Nanobody mutations against a KilA-N domain-containing protein

A loop tyrosine, just beyond a helix rich in hydrophobic side chains, marks this site on a KilA-N domain-containing protein from Megamimivirinae. All structures and mutation effects here come from computation, and none is measured experimentally.

Target sequence: MNKIHNKIYPKDDIRNIIAENINDRYGYGTLSSHKVVLMKENGYVNISNILQKNKKNFNDWLKESKELIDGIEKIYGVPKNKQYFNIRDKNKDINGLYIYPNLAILIIMWCDINYSLKVSKIINC

Starting nanobody: QVQLVESGGGLVQAGGSLRLSCAASGSISGALFVGWYRQAPGKQRELVAAILLLGLIFYADSVKGRFTLSRDNAKNTVYLQMNSLKPEDTAVYYCNVYLNNKYWGQGTQVTVSS

Folding the sequences together gives this model.
Amino acid sequence: MNKIHNKIYPKDDIRNIIAENINDRYGYGTLSSHKVVLMKENGYVNISNILQKNKKNFNDWLKESKELIDGIEKIYGVPKNKQYFNIRDKNKDINGLYIYPNLAILIIMWCDINYSLKVSKIINC
Amino acid sequence: QVQLVESGGGLVQAGGSLRLSCAASGSISGALFVGWYRQAPGKQRELVAAILLLGLIFYADSVKGRFTLSRDNAKNTVYLQMNSLKPEDTAVYYCNVYLNNKYWGQGTQVTVSS
Repeated sequence: MNKIHNKIYPKDDIRNIIAENINDRYGYGTLSSHKVVLMKENGYVNISNILQKNKKNFNDWLKESKELIDGIEKIYGVPKNKQYFNIRDKNKDINGLYIYPNLAILIIMWCDINYSLKVSKIINC
Repeated sequence: QVQLVESGGGLVQAGGSLRLSCAASGSISGALFVGWYRQAPGKQRELVAAILLLGLIFYADSVKGRFTLSRDNAKNTVYLQMNSLKPEDTAVYYCNVYLNNKYWGQGTQVTVSS
């Protein structure tokens, strides 16, 4: 199905930002001022273009983010090896590194204002 | 365009409490980041507490267990409850919101006397 309205997402779900389909599995949305590709299945966000445009290296972010990765696993039950992964696709907009929605927000902030959160604790409200 | 107005700062003795408020002129429910920073004289601005779009809350190590961040979506207001205040908490506190752009309040002074 290639329709945006084929599924109603929960109110706070990041996939509600999808405004244009690419195909049945991927769509475009806007986070802040950034056009991003999202997976419709799980809401993961392709961060390759924003990283490249801002000359940022994902591994540099990972070095500072161990506690965040651990926290996402603890709070949401997402294994560390499933919080980010590469997708290979013939469509260049789809191709790239995808990351769990909450972490994508932090990547955008890191890219936009060179902000690195040094946090000792993650508390889900 | 969103305007942010902080209130609730002031002078308090060590061990005391203050509650900061940040009132937004429009909806902030879609913001990527809503939070508080502080800057003491001669120091770099630091994050104190924040709520992300998807509900994650962060606290700086220096305030954990003492400060509580909350929000009232109906009032478009964010609160920072500061308990067990220390002289080291003395700073100008700034409300910060990321929507499609970065918005800051004017800052509110918090002074903790020993």

Numbering is sequential along each chain and follows no antibody scheme. In the starting model, binder framework residues Y37 and L47 rest against that tyrosine, target Y115. CDR2 covers the target helix around I105 and L106 and reaches the strand at I123. Each design is built on the reference, the best design so far, beginning with the starting nanobody.

L52I/L54F, in CDR2, ranks lower than the reference. Binder L52 originally lies against target I105 and L106, and L54 against I14, P101, N102 and I105. The mutant cannot be placed reliably, so its contacts are unknown and the blame falls on neither mutation alone.

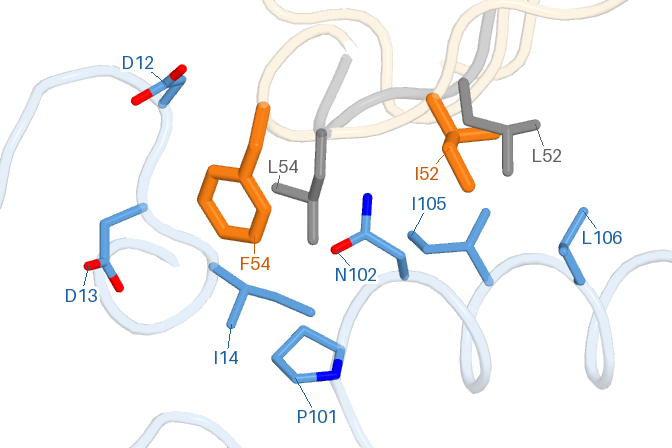
L52I/L54F near target I14, N102, I105 and L106, with old side chains gray, new ones orange and target residues blue. Each close-up shows one of several predicted models, with close polar atoms joined by dashes; the text follows the consensus of the predictions, so the two can differ.

L99N, in CDR3, also ranks lower. The leucine only grazes target S32, and the asparagine version gives no dependable binding mode. So faint a contact does not explain the drop.

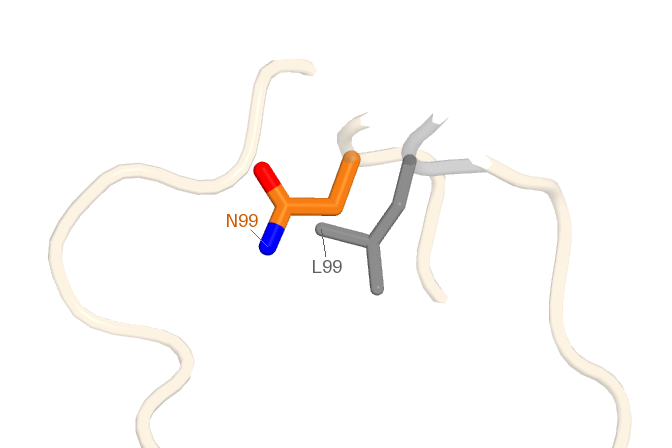
L99N, with no target residue close enough to be drawn.

With L54I alone, the design ranks far lower, and its position on the target is uncertain. Isoleucine is as hydrophobic as leucine but branches nearer the backbone, so shape may matter where binder residue 54 meets target I14 and the helix in this pose.

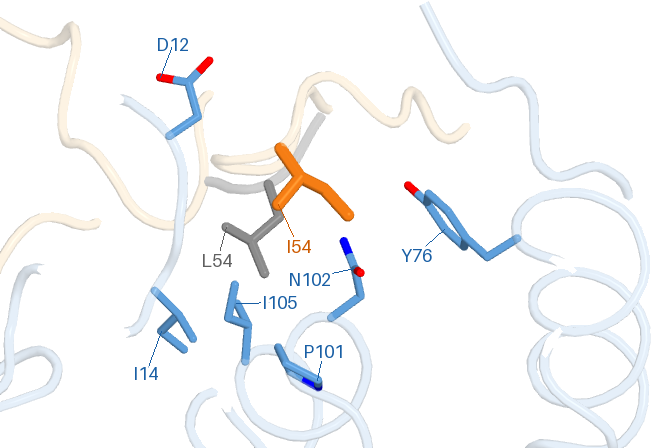
L54I laid onto the earlier pose, near target I14, P101, N102 and I105.

The CDR3 pair L99A/N100R ranks far higher and becomes the reference. Both old residues merely brush target S32. Now binder A99 makes backbone hydrogen bonds with S32, and R100 with S32 and S33, which plausibly anchors the loop. The pose shifts as well: binder F33 gains target L106 and Y37 gains I113, while L54 leaves I14. This design cannot separate the effects of the two mutations.

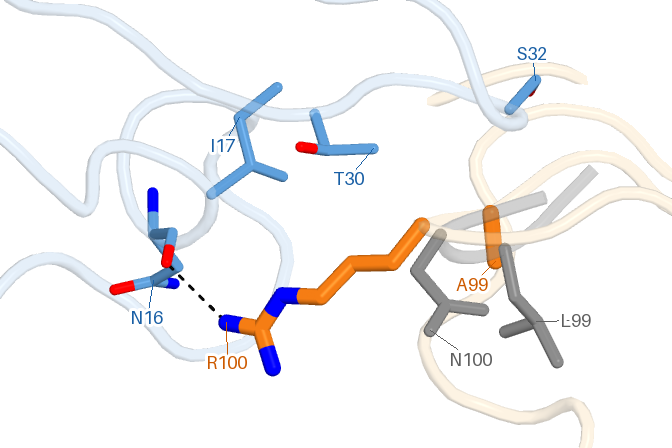
L99A/N100R near target I17, T30 and S32, with the old binder laid onto the new pose.

L32V, in CDR1, ranks about the same and is not kept. Valine reaches target L31 and I105 just as leucine does, suggesting that a smaller hydrophobic side chain suffices here. Elsewhere, some contacts are gained and others lost.

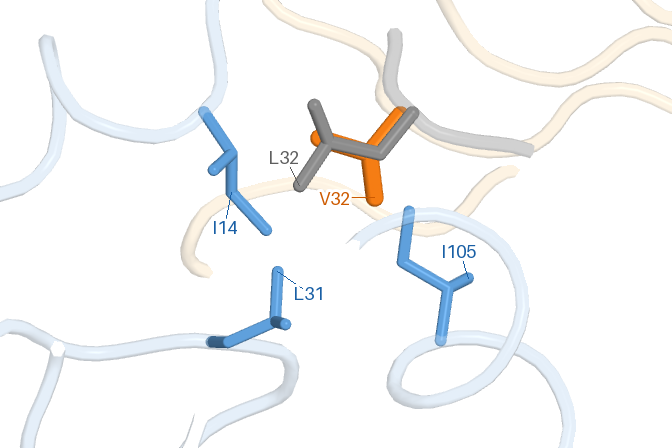
L32V beside target I14, L31 and I105.

L52I/I57P ranks far lower. In the reference, binder L52 touches target N102 and L106, while I57 lies against I123 and C125 and pairs its backbone with that of I123. Proline has no amide hydrogen and could break this strand pairing. That remains an inference, since the mutant has no trustworthy pose and position 52 changes too.

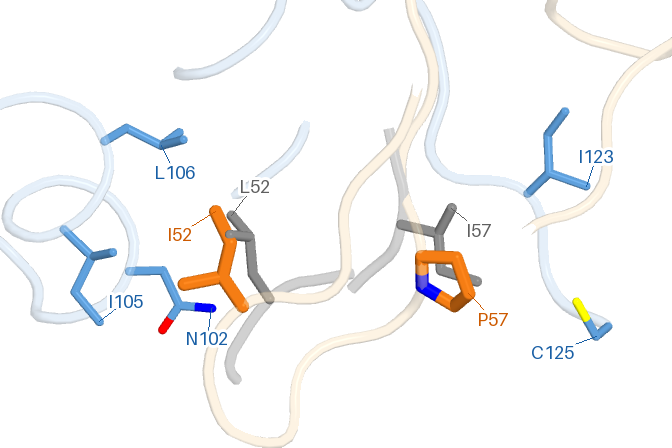
L52I/I57P with target N102, L106, I123 and C125.

F58L, in CDR2, ranks higher and is carried forward. Phenylalanine contacts target L68, L106, L117 and V119, whereas leucine retains only L106. Meanwhile, binder R45 gains contact with target Y115. The local losses do not explain the improvement, though a smaller hydrophobic residue may let the neighbouring framework settle better.

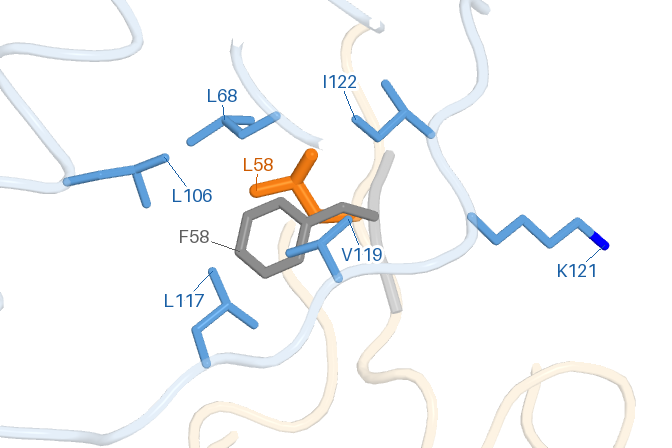
F58L among target L68, L106, L117 and V119.

L54R leaves the ranking essentially unchanged, so leucine stays. Binder L54 by now rests on target Y76 and hydrogen-bonds to it through the backbone. Arginine preserves this and adds hydrogen bonds to target D12 and Y100, while binder A99 loses one to S32. The added polar contacts bring no net predicted benefit.

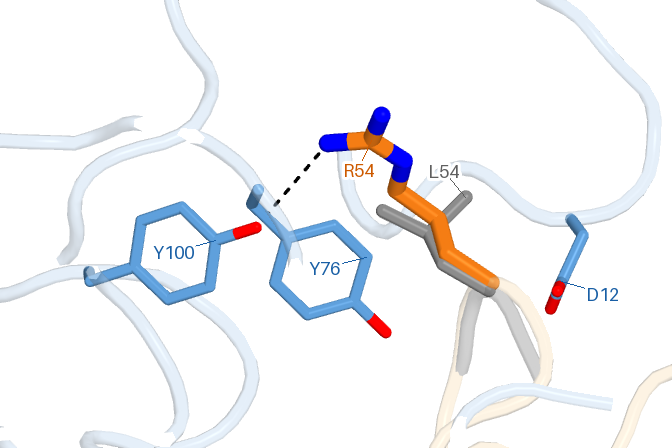
L54R beside target D12, Y76 and Y100.

The design carrying L32W/L52Y ranks far lower. Binder W32 keeps target L31 and I105 and adds I17, but Y52 loses I105 while holding N102 and L106. Nearby, binder L54 loses its hydrogen bond to target Y76, and L56 its contact with N102. The larger rings may push CDR2 out of place, though either could be responsible.

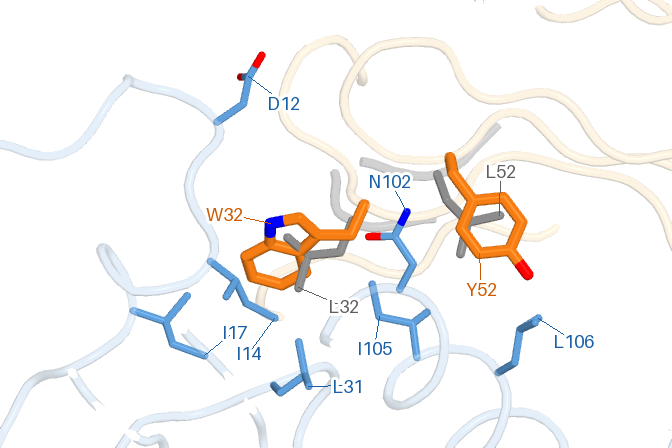
L32W/L52Y with target I17, L31, N102, I105 and L106.

L52F/L58A likewise ranks far lower. Both binder leucines touch target L106 in the reference, and L52 also meets N102 and I105. No reliable complex emerges for the mutant. Crowding at 52, a gap at 58 or both could spoil the fit around the helix.

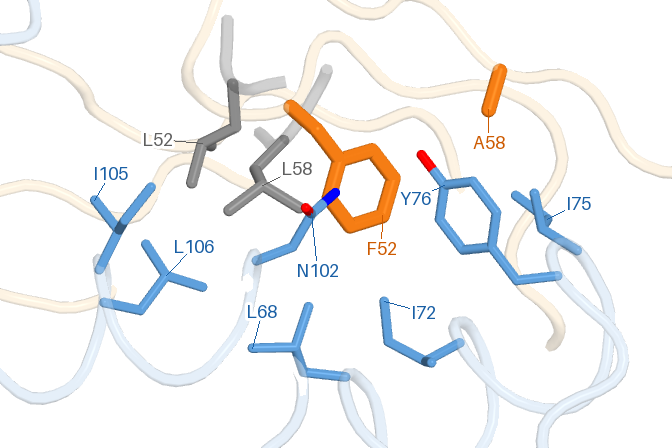
L52F/L58A near target L68, N102, I105 and L106.

Combining L52I/L53V puts the design far lower in rank. Binder I52 loses target I105. V53 gives up I14, keeps I105 and the backbone hydrogen bond to N102, and comes against D13, P101 and N102. Farther away, binder R45 and A99 lose hydrogen bonds to target I113 and S32, respectively. Branching near the CDR2 backbone may therefore disturb how the whole nanobody sits.

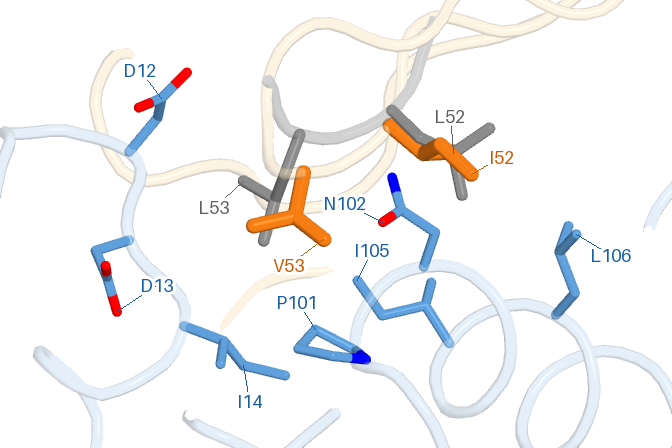
L52I/L53V near target D13, I14, P101, N102 and I105.

R100N, which restores the original CDR3 residue, ranks lower. Arginine lies against target T30 and makes backbone hydrogen bonds with S32 and S33, while asparagine scarcely reaches S32. Binder R45 and A99 lose contacts too. Because alanine stays at 99, this comparison shows that R100 contributes in its own right, perhaps by holding the loop in place for backbone pairing.

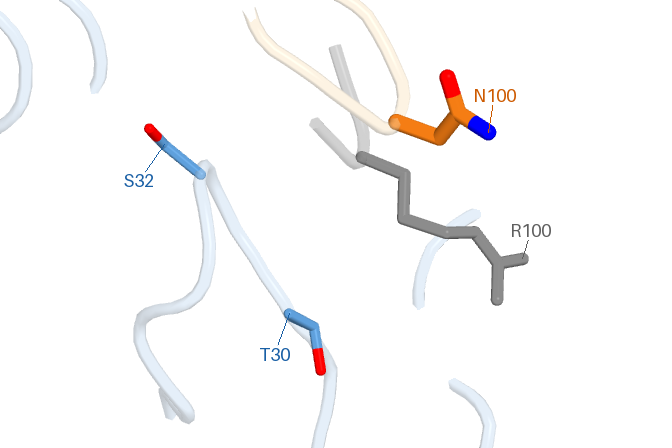
R100N beside target T30 and S32.

Y98A, also in CDR3, ranks higher and gives the new reference. Tyrosine touches target S32, M109 and D112 and hydrogen-bonds to D112, whereas alanine keeps only M109. Binder A99 loses a hydrogen bond to target S32, but L32 gains contact with I17 and Y37 with Y115. Removing the ring may allow a better overall fit that outweighs the lost bonds.

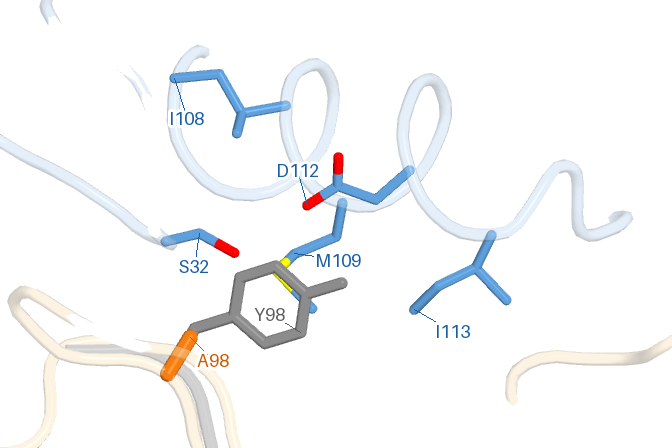
Y98A with target S32, M109, D112 and I113.

L56V, in CDR2, ranks lower. Leucine spans target Y76, N102 and I122, and valine reaches only Y76. The shorter side chain appears unable to bridge the helices and the strand.

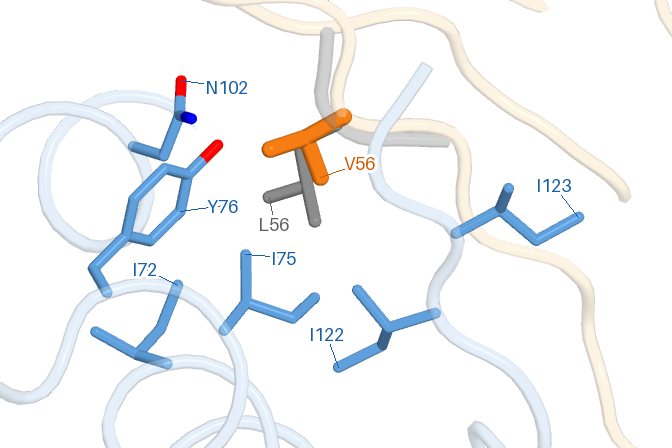
L56V among target I72, Y76, N102 and I122.

With L56A, the design ranks far lower than the reference. Alanine also retains only target Y76, and the losses spread: binder L32 leaves target I17, F33 leaves M109 and L52 leaves I105. Together with the valine result, this suggests that the cost grows as side chain 56 shrinks.

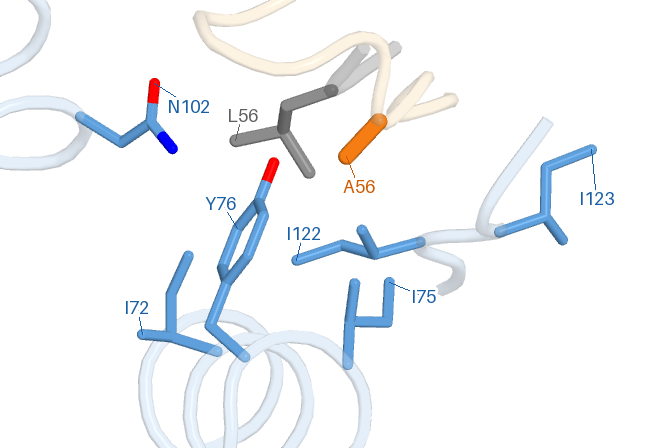
L56A among target I72, Y76, N102 and I122.

L32E ranks lower. Binder L32 touches target I17 and L31, while glutamate touches L31 and I105. Binder L52 and L53 both lose I105, and R45 loses a hydrogen bond to target S116. Since valine was tolerated earlier, the likely problem is a charge on this hydrophobic patch.

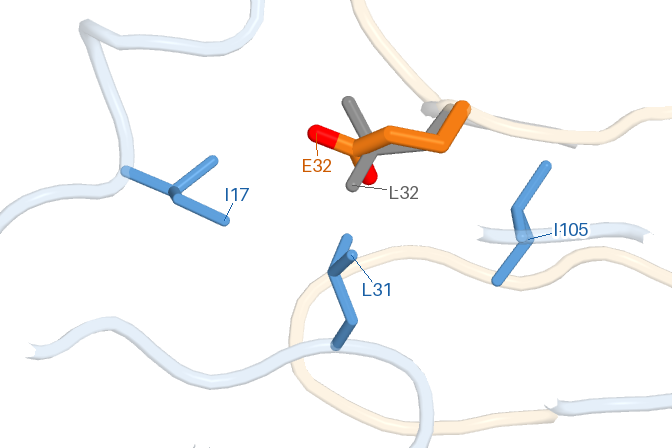
L32E beside target I17, L31 and I105.

The best design overall is F58L/Y98A/L99A/N100R, which ranks far higher than the start and has a confidently predicted interface.

Final nanobody: QVQLVESGGGLVQAGGSLRLSCAASGSISGALFVGWYRQAPGKQRELVAAILLLGLILYADSVKGRFTLSRDNAKNTVYLQMNSLKPEDTAVYYCNVAARNKYWGQGTQVTVSS

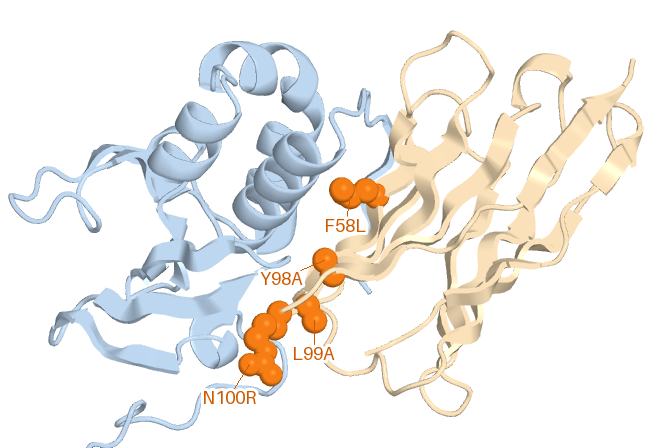
The whole final complex, with the target pale blue, the binder pale orange and the side chains of F58L/Y98A/L99A/N100R as orange spheres.

The predictions favor a leucine-rich CDR2 over the target helix at N102, I105 and L106. Binder position 56 needs leucine's reach to span target Y76, N102 and I122, and position 58 does better with leucine than phenylalanine. Leucine is also the safest choice at 52 and 53, although these change only in paired mutations. Position 54 accepts arginine in the later pose but fares badly with isoleucine in the starting one. In CDR1, position 32 suits a modest hydrophobic residue such as leucine or valine.

Around this core, the models favor backbone pairing of binder I57 with target I123, and of CDR3 with target S32 and S33. CDR3 does best with alanine at 98 and arginine at 100, alongside an alanine at 99 whose own effect is untested. Binder framework residues Y37 and L47, never varied, cover target Y115. The changes to avoid are shortening 56, placing glutamate at 32 and using asparagine at 99 or 100. Paired mutations also argue, less directly, against large rings or beta-branching at 52 and proline at 57.